Designing a minibinder for a Clostridium septicum sigma-70 family RNA polymerase sigma factor

Target sequence: MEVYTLDIMKEIIRWQSGNYDAFNKIYTRYYERIYWLCFNILKEEDDAMDATQETFIEALKRINKLKNVKAFYSWIRKIAVCICNKIIIKNKKNLIINDEDLKLYKDSEDQRPEVVFLKNENRDLMLSSINRLKAKKRDVIFLYYYKDLDIQTISEVLNCPVGTVKSRLNSARNDLKNYYKAI

Starting binder: MAEFFRRLVEDPEALDAWLNAQIDANGGDLFRAVAELARRGDAESYRIARALLKRYRELARERERRR

Predicted structure:
């Protein structure tokens, strides 16, 4: 039996009871795991640090919603992924898709028809069409084609089922085709 | 309390001095302050709590490298 596992569950229960010293121990124990998770998603040190702190603050607000303390790590990991999603979306909102972002699709362009669509035309028209997409569809297109995340990772980042990610990706492709034809 | 920490995070020298005292006291009042700010629920309290934890972690890393 692992002594650390029992000690952590005890501290989580104390945290749920309002003991702030327990939060200190949990934060210190899990900080590096959450940081490296966030860094693997965000690829930027400052963003990963921000996401990590947001994760623990959000966990403070929600700790009483955790019914099974044995699920603590998977629970806080989901919070971290959600926070990382917000940061990715914020960064995309502040940037117009440019030539450097479009170059990421080069290695897979011949095997994905939607990549050919994004590549072929007037860049300003293409960016305008992408910006007309509803946020959820735009997020999926951006994460899949420009950040090169797989469907499972996108599902975690967006906190939605894999099937929903697939259907949004397909819907976004159809919307882009329709916007392009109407122009 | 929120005003004290708001001014603290805007003064880098005061912030570091206070946070180093919290590190010396094995967390001291930091985690209580963060929890109280998080409970307020407004955007400014959340920003302040995040800034406190971020700088605390940076200072803790710096002190570990000096060992």
């Amino acid at each position: 039996m692992e002594v650390y596992t029992l000690d952590i569950m005890k501290e989580i229960i104390r945290w749920q009871s309002g003991n702030y010293d327990a939060f200190n121990k949990i934060y210190t124990r899990y900080y590096e795991r959450i940081y490296w998770l966030c860094f693997n998603i965000l690829k930027e040190e400052d963003d990963a640090m921000d996401a990590t702190q947001e994760t623990f603050i959000e966990a403070l607000k929600r700790i009483n919603k955790l019914k099974n303390v044995k699920a603590f790590y998977s629970w806080i990991r989901k919070i971290a992924v959600c926070i990382c999603n917000k940061i990715i979306i914020k960064n995309k909102k502040n940037l117009i898709i440019n030539d450097e972002d479009l170059k990421l699709y080069k290695d897979s362009e011949d095997q994905r028809p939607e990549v050919v669509f994004l590549k072929n035309e007037n860049r300003d028209l293409m960016l305008s069409s992408i910006n007309r997409l509803k946020a959820k569809k735009r997020d999926v297109i951006f994460l899949y084609y420009y950040k090169d995340l797989d469907i499972q990772t996108i599902s975690e980042v967006l906190n939605c089922p894999v099937g929903t990610v697939k259907s949004r990706l397909n819907s976004a492709r159809n919307d882009l085709k329709n916007y392009y034809k109407a122009i | 309390m929120a005003e004290f920490f708001r001014r603290l995070v805007e003064d880098p020298e005061a912030l570091d001095a206070w946070l180093n005292a919290q590190i010396d006291a094995n967390g001291g009042d930091l985690f209580r302050a963060v929890a109280e700010l998080a409970r307020r629920g407004d955007a400014e309290s959340y920003r302040i709590a995040r800034a406190l934890l971020k700088r605390y972690r940076e200072l803790a890393r710096e002190r570990e490298r000096r060992r």

The structures here are computed, not measured, so every effect on binding is a prediction.

1. The starting binder is the first reference, meaning the best design so far. Its E58, in helix 4, rests against target M49. What does E58R do? Prediction: The replacement is neutral, and the reference stays. R58 forms salt bridges with target D46 and D50, but binder R57 loses its bridge to target E32. With other contacts also changing, gains and losses may cancel.

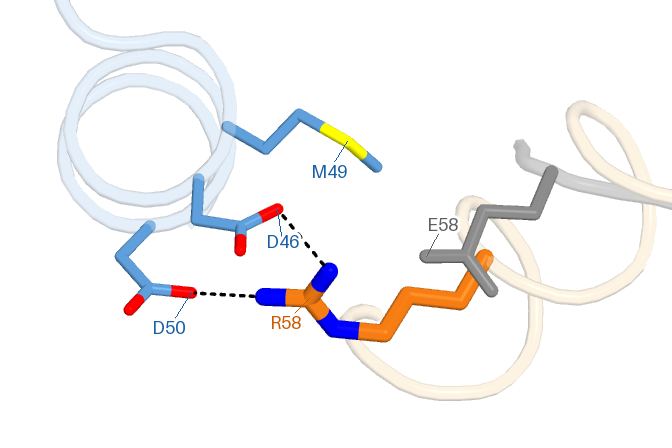
E58R is shown near target D46, M49 and D50, with the old side chain gray, the new one orange and target residues blue. Throughout, dashed lines are the polar contacts of just the one model drawn; the text goes by what most predictions agree on, which may be fewer bonds.

2. In helix 4, binder Y46 touches target E54 and I57 and hydrogen-bonds to the E54 backbone, while binder R50 lies against E54 and forms a salt bridge with it. How does Y46F/R50M fare? Prediction: The variant is expected to be a weaker binder and is dropped. The model cannot place it reliably. Losing the hydroxyl, the charge or both could be responsible.

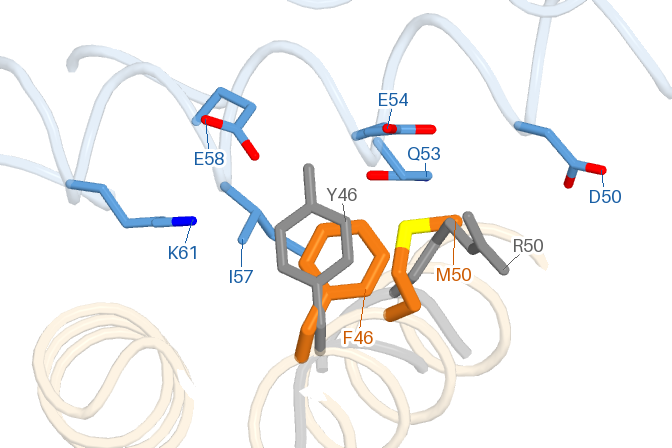
Y46F/R50M is shown with target residues including Q53, E54 and I57.

3. Binder F31, in helix 3, sits against target F23, N24 and Y27, and binder E58 against target M49. What follows from F31M/E58L? Prediction: The pair is harmless but offers no gain, so the reference stands. M31 and L58 keep the same partners, suggesting that nonpolar bulk can do the work at both sites.

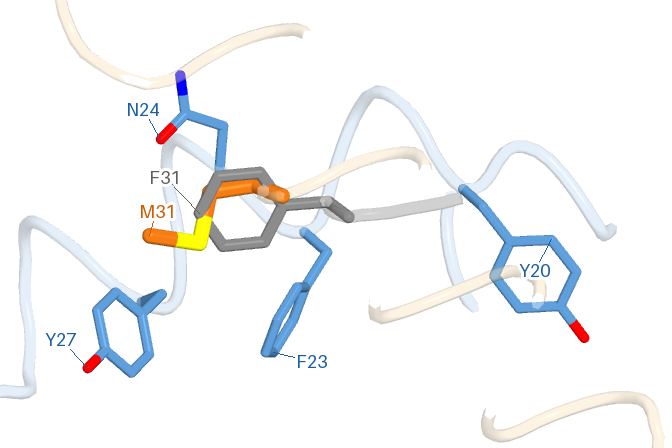
F31M is shown beside target Y20, F23, N24 and Y27.

4. Binder N26, in a loop, makes a backbone hydrogen bond with target N24, and binder Y46 contacts target E54 and I57. What is the effect of N26G/Y46L? Prediction: The pair is beneficial and becomes the reference. G26 keeps the bond, while L46 only grazes target I57 and K61. Binder K54 trades its salt bridge with target D50 for a backbone hydrogen bond with target Q53. A more flexible loop or a smaller residue at 46 may ease the fit, but neither replacement is tested alone.

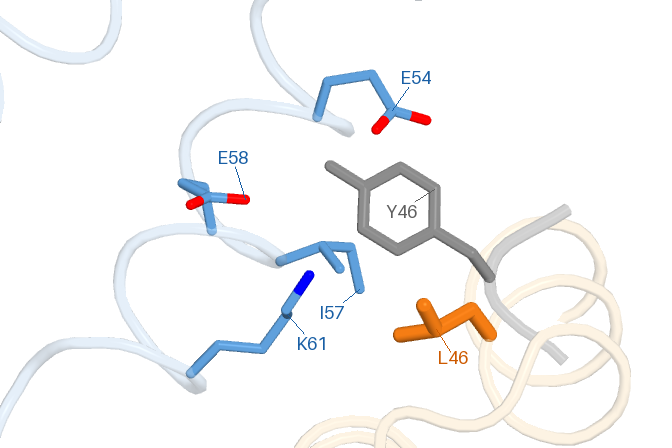
Y46L is shown near target E54, I57, E58 and K61.

5. Binder L53, in helix 4, leans on target Y27. How does L53K compare? Prediction: This variant is far less likely to bind, by the model, and is discarded. No dependable complex emerges. Lysine probably brings a charge into a nonpolar patch, where shedding its water is costly.

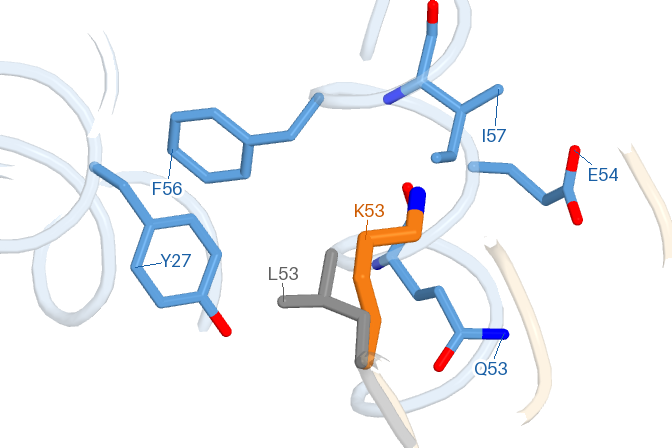
L53K is overlaid on the reference pose near target Y27, Q53, F56 and I57.

6. Binder N20, in helix 2, has no lasting contact with the target. Does N20S matter? Prediction: The change is neutral and is not kept. S20 also stays out of the interface, which likely explains the result. A salt bridge appears between binder R61 and target E45 without bringing an advantage.

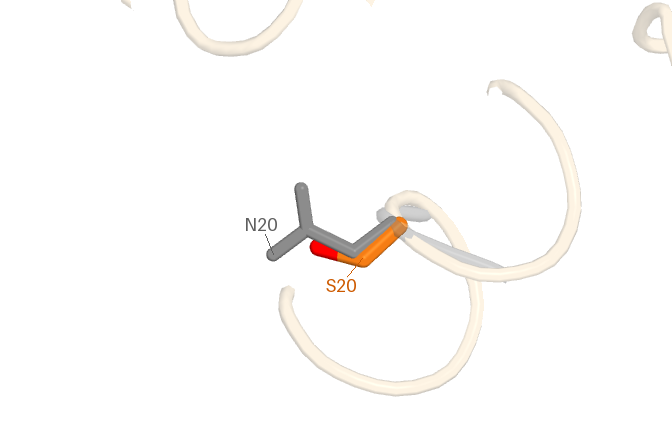
N20S is shown with no target residue close enough to draw.

7. Binder R39, in helix 3, lies against target Y20. What happens with R39E? Prediction: The variant is superior by the score and takes over as the reference. E39 merely brushes target K61, and the binder shifts. Binder F31 and R32 now rest on Y20, and binder G28 gains a backbone hydrogen bond with target D21. The G26–N24, F31–Y27 and R32–D21 contacts (binder residue first) disappear. The gain plausibly comes from freeing Y20 for other partners, more than from any contact of the glutamate itself.

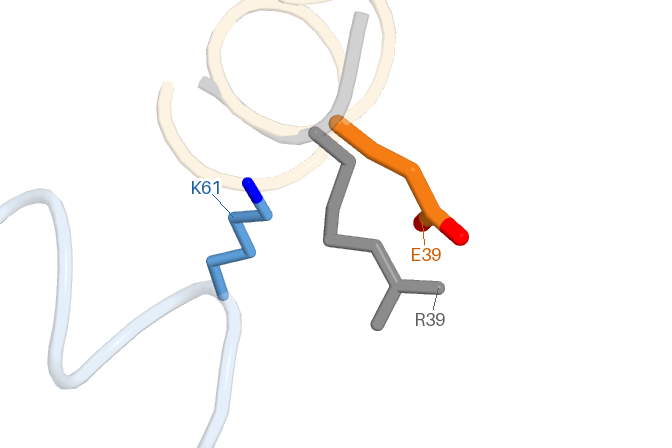
R39E is shown near target K61, with the old binder overlaid on the new pose.

8. Binder G27, in the loop before helix 3, just reaches target D21. What does G27P do? Prediction: The replacement is harmless, and the reference is unchanged. P27 settles against target N24. The loop seems to accept a rigid residue here without profiting from it.

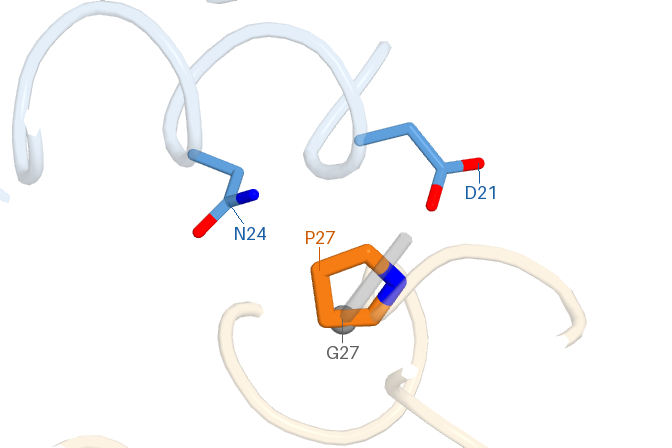
G27P is shown beside target D21 and N24.

9. Binder F31 now touches target Y20, F23 and N24. Binder R50 lies along target E54 and I57 and pairs with the E54 charge. How does F31H/R50Q fare? Prediction: The pair is strongly deleterious and is dropped. Its placement on the target is uncertain. Histidine makes a nonpolar contact more polar and glutamine cannot form the salt bridge, so either could account for the loss.

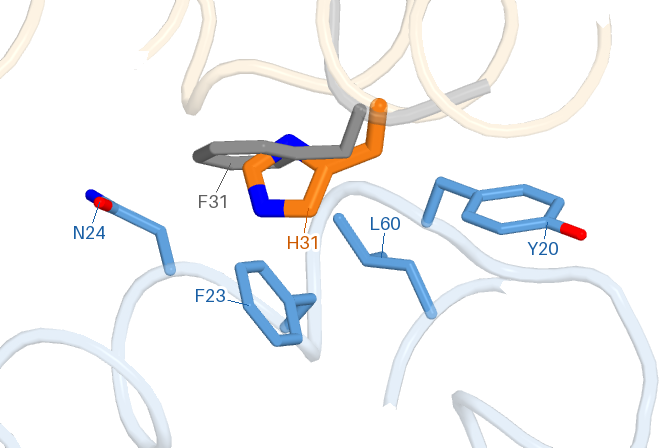
F31H is overlaid on the reference pose near target Y20, F23, N24 and L60.

10. Binder A38, in helix 3, sits against target K61, and binder R50 still contacts target E54 and I57. What comes of A38W/R50A? Prediction: A much weaker binder is expected, so the reference stays. The model finds no convincing arrangement. Tryptophan may crowd a close approach, and alanine gives up arginine's reach and charge, but the two effects cannot be separated.

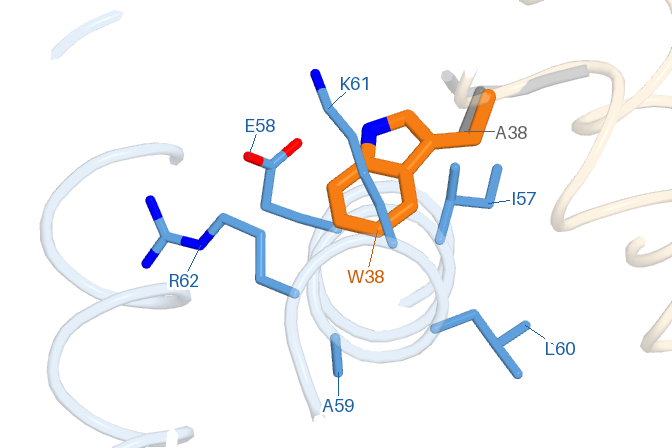
A38W is overlaid on the reference pose near target I57, L60 and K61.

11. Binder R57, in helix 4, lies across target Y27 and Y31 and forms a salt bridge with target E32. What is the effect of R57G? Prediction: The replacement is very harmful and is rejected. G57 holds no steady contact, and binder V34 loses touch with target I57. Binder R61 moves in to pack and hydrogen-bond with target Y31, apparently too little compensation. Glycine likely leaves the aromatic surface poorly covered and may also loosen the helix.

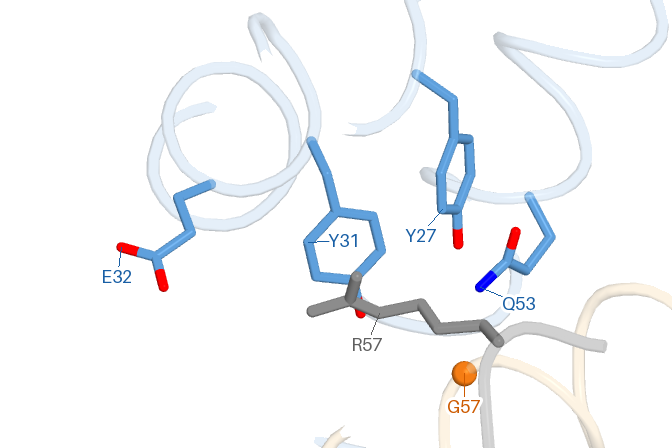
R57G is shown near target Y27, Y31, E32 and Q53.

12. Binder A49, in helix 4, makes only glancing contact with target I57. How does A49Q compare? Prediction: The variant is far inferior by the score and is set aside. It has no reliable docked position. Alanine's light contact does not explain this, though there may be no room for a longer, polar side chain.

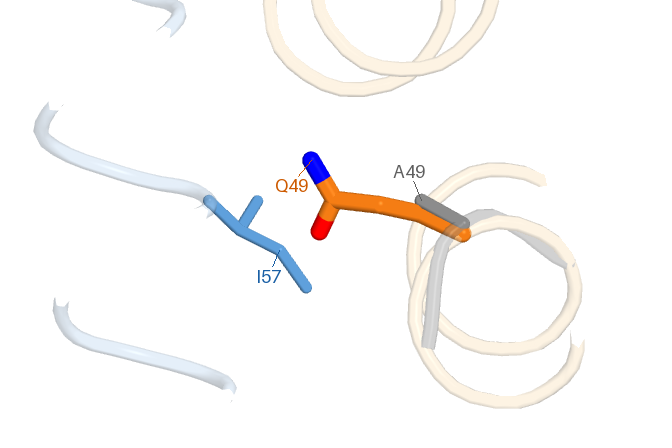
A49Q is overlaid on the reference pose beside target I57.

13. Binder V34, in helix 3, nestles against target I57 and L60. What does V34I do? Prediction: The replacement is helpful, and this variant becomes the reference. I34 keeps both partners, and its extra methyl group probably fills the nonpolar space more fully. Binder K54 regains a backbone hydrogen bond with target Q53, while binder G28 loses its bond with target D21.

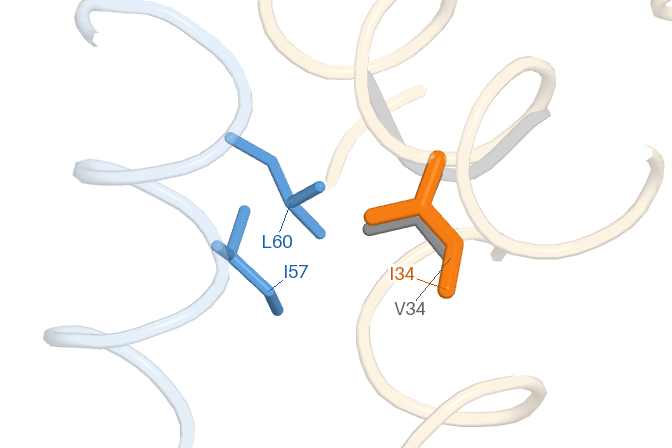
V34I is shown against target I57 and L60.

14. Binder K54, in helix 4, has that backbone hydrogen bond with target Q53. What follows from K54R? Prediction: The change is neutral and is not carried forward. R54 rests on Q53 and forms a salt bridge with target D50, apparently an even trade.

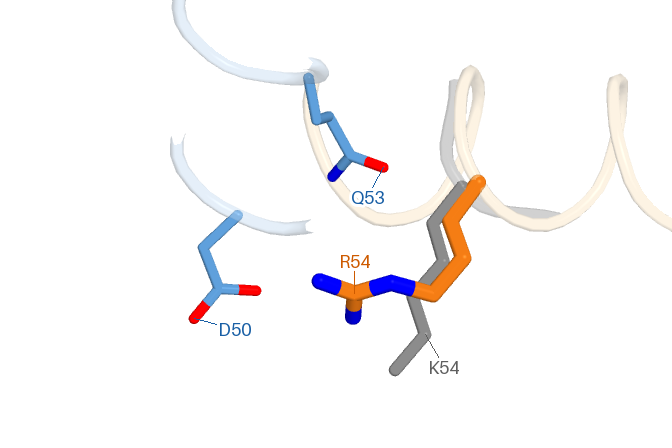
K54R is shown beside target D50 and Q53.

15. Binder R67, at the C-terminus, makes no persistent target contact. Does R67Q matter? Prediction: The variant is about as likely to bind as the reference, which stays. Q67 makes no steady contact either, so the lost charge probably has little bearing on the interface.

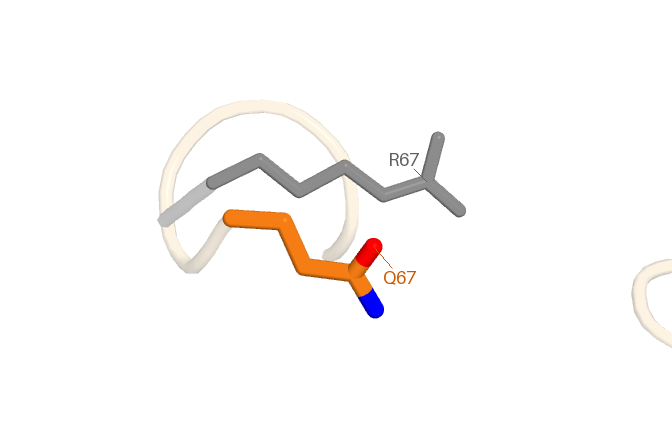
R67Q is shown with no target residue within drawing range.

16. Binder E39 only skims target K61. What happens with E39M? Prediction: The replacement is highly deleterious, and glutamate is retained. M39 lies against target Y20, as arginine did. Binder F31 and R32 both leave Y20, and R32 loses its hydrogen bond to the target G18 backbone. The G26–N24, F31–Y27 and A38–L60 contacts (binder residue first) return. A residue at 39 that claims Y20 seems to favor the earlier, poorer arrangement.

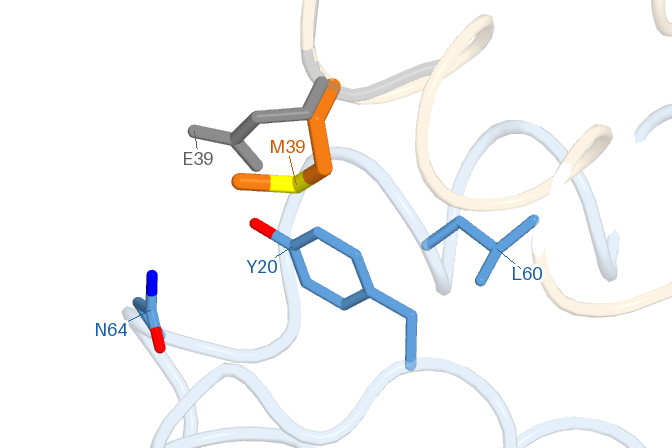
E39M is shown near target Y20, L60 and N64, with the old binder overlaid on the new pose.

17. In the current reference, binder L53 touches both Y27 and I57 of the target. How does L53K fare in this setting? Prediction: It is again expected to be a far weaker binder and is dropped. The model cannot settle on a complex. The same result in two backgrounds supports the inference that this site needs a nonpolar side chain.

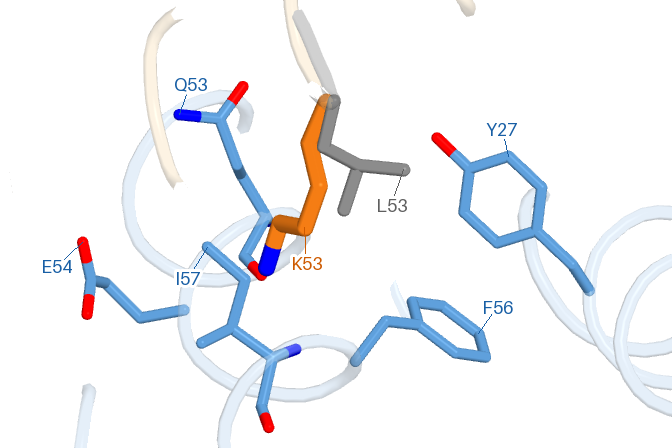
L53K is overlaid on the reference pose near target Y27, Q53, E54 and I57.

18. Binder R57 still covers target Y27 and Y31 and pairs with target E32. What is the effect of R57F? Prediction: The replacement is neutral, so the reference holds. F57 lies against target F23 and Y27 with no salt bridge, and several contacts elsewhere rearrange. Set beside the glycine result, this suggests that bulk against the aromatic patch matters more than charge.

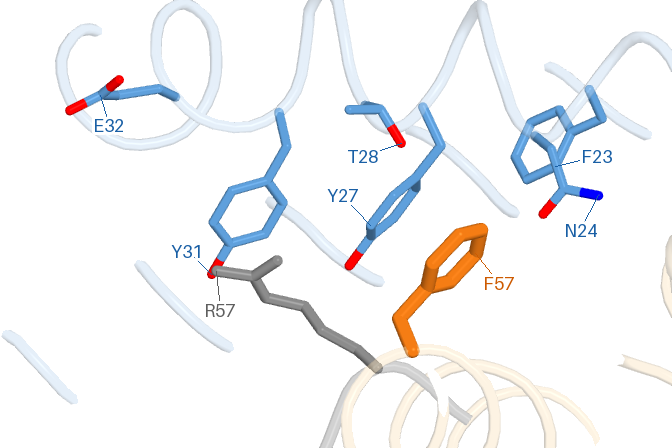
R57F is shown near target F23, Y27, Y31 and E32.

The best design overall is variant 13, which carries N26G/V34I/R39E/Y46L. It is predicted to be a much stronger binder than the start, with a confidently modeled interface.

Final binder: MAEFFRRLVEDPEALDAWLNAQIDAGGGDLFRAIAELAERGDAESLRIARALLKRYRELARERERRR

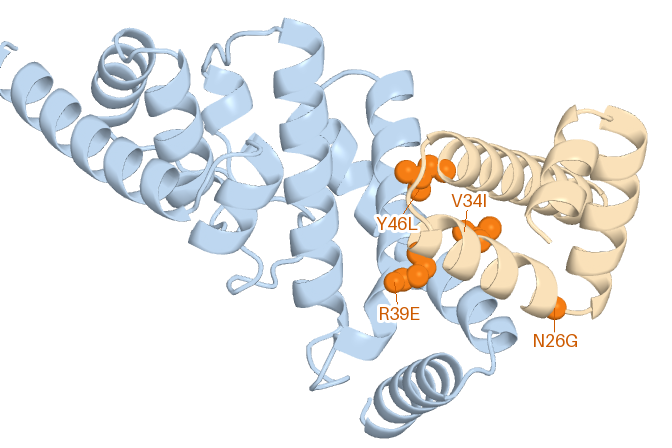
The whole final complex is shown with the target pale blue, the binder pale orange and side chains that differ from the start as orange spheres.

The predictions favor a binder whose helices 3 and 4 cover the target's Y20, F23, Y27, I57 and L60. That calls for nonpolar side chains at binder positions 31, 34 and 53: phenylalanine at 31 (methionine is tolerated in an early paired variant), isoleucine over valine at 34, and leucine at 53. Binder position 57 favors a large residue, arginine or phenylalanine, against target Y27. Alanines at binder positions 35, 38 and 49 appear to suit close approaches, although only 49 is tested alone.

Around this core, binder R32 rests on target Y20 and hydrogen-bonds to the target G18 backbone, binder Y56 hydrogen-bonds to target N24, and binder K54 makes a backbone hydrogen bond with target Q53. Binder R50, paired with target E54, looks worth keeping: every variant that replaces it is predicted to be weaker, though each carries a second replacement. At binder position 39 the model prefers glutamate, which leaves target Y20 to binder F31 and R32.

The predictions argue against lysine at binder position 53, glycine at 57, glutamine at 49, and methionine or arginine at 39. New salt bridges from binder positions 54 and 58 bring no predicted gain, nor do the replacements tried away from the interface.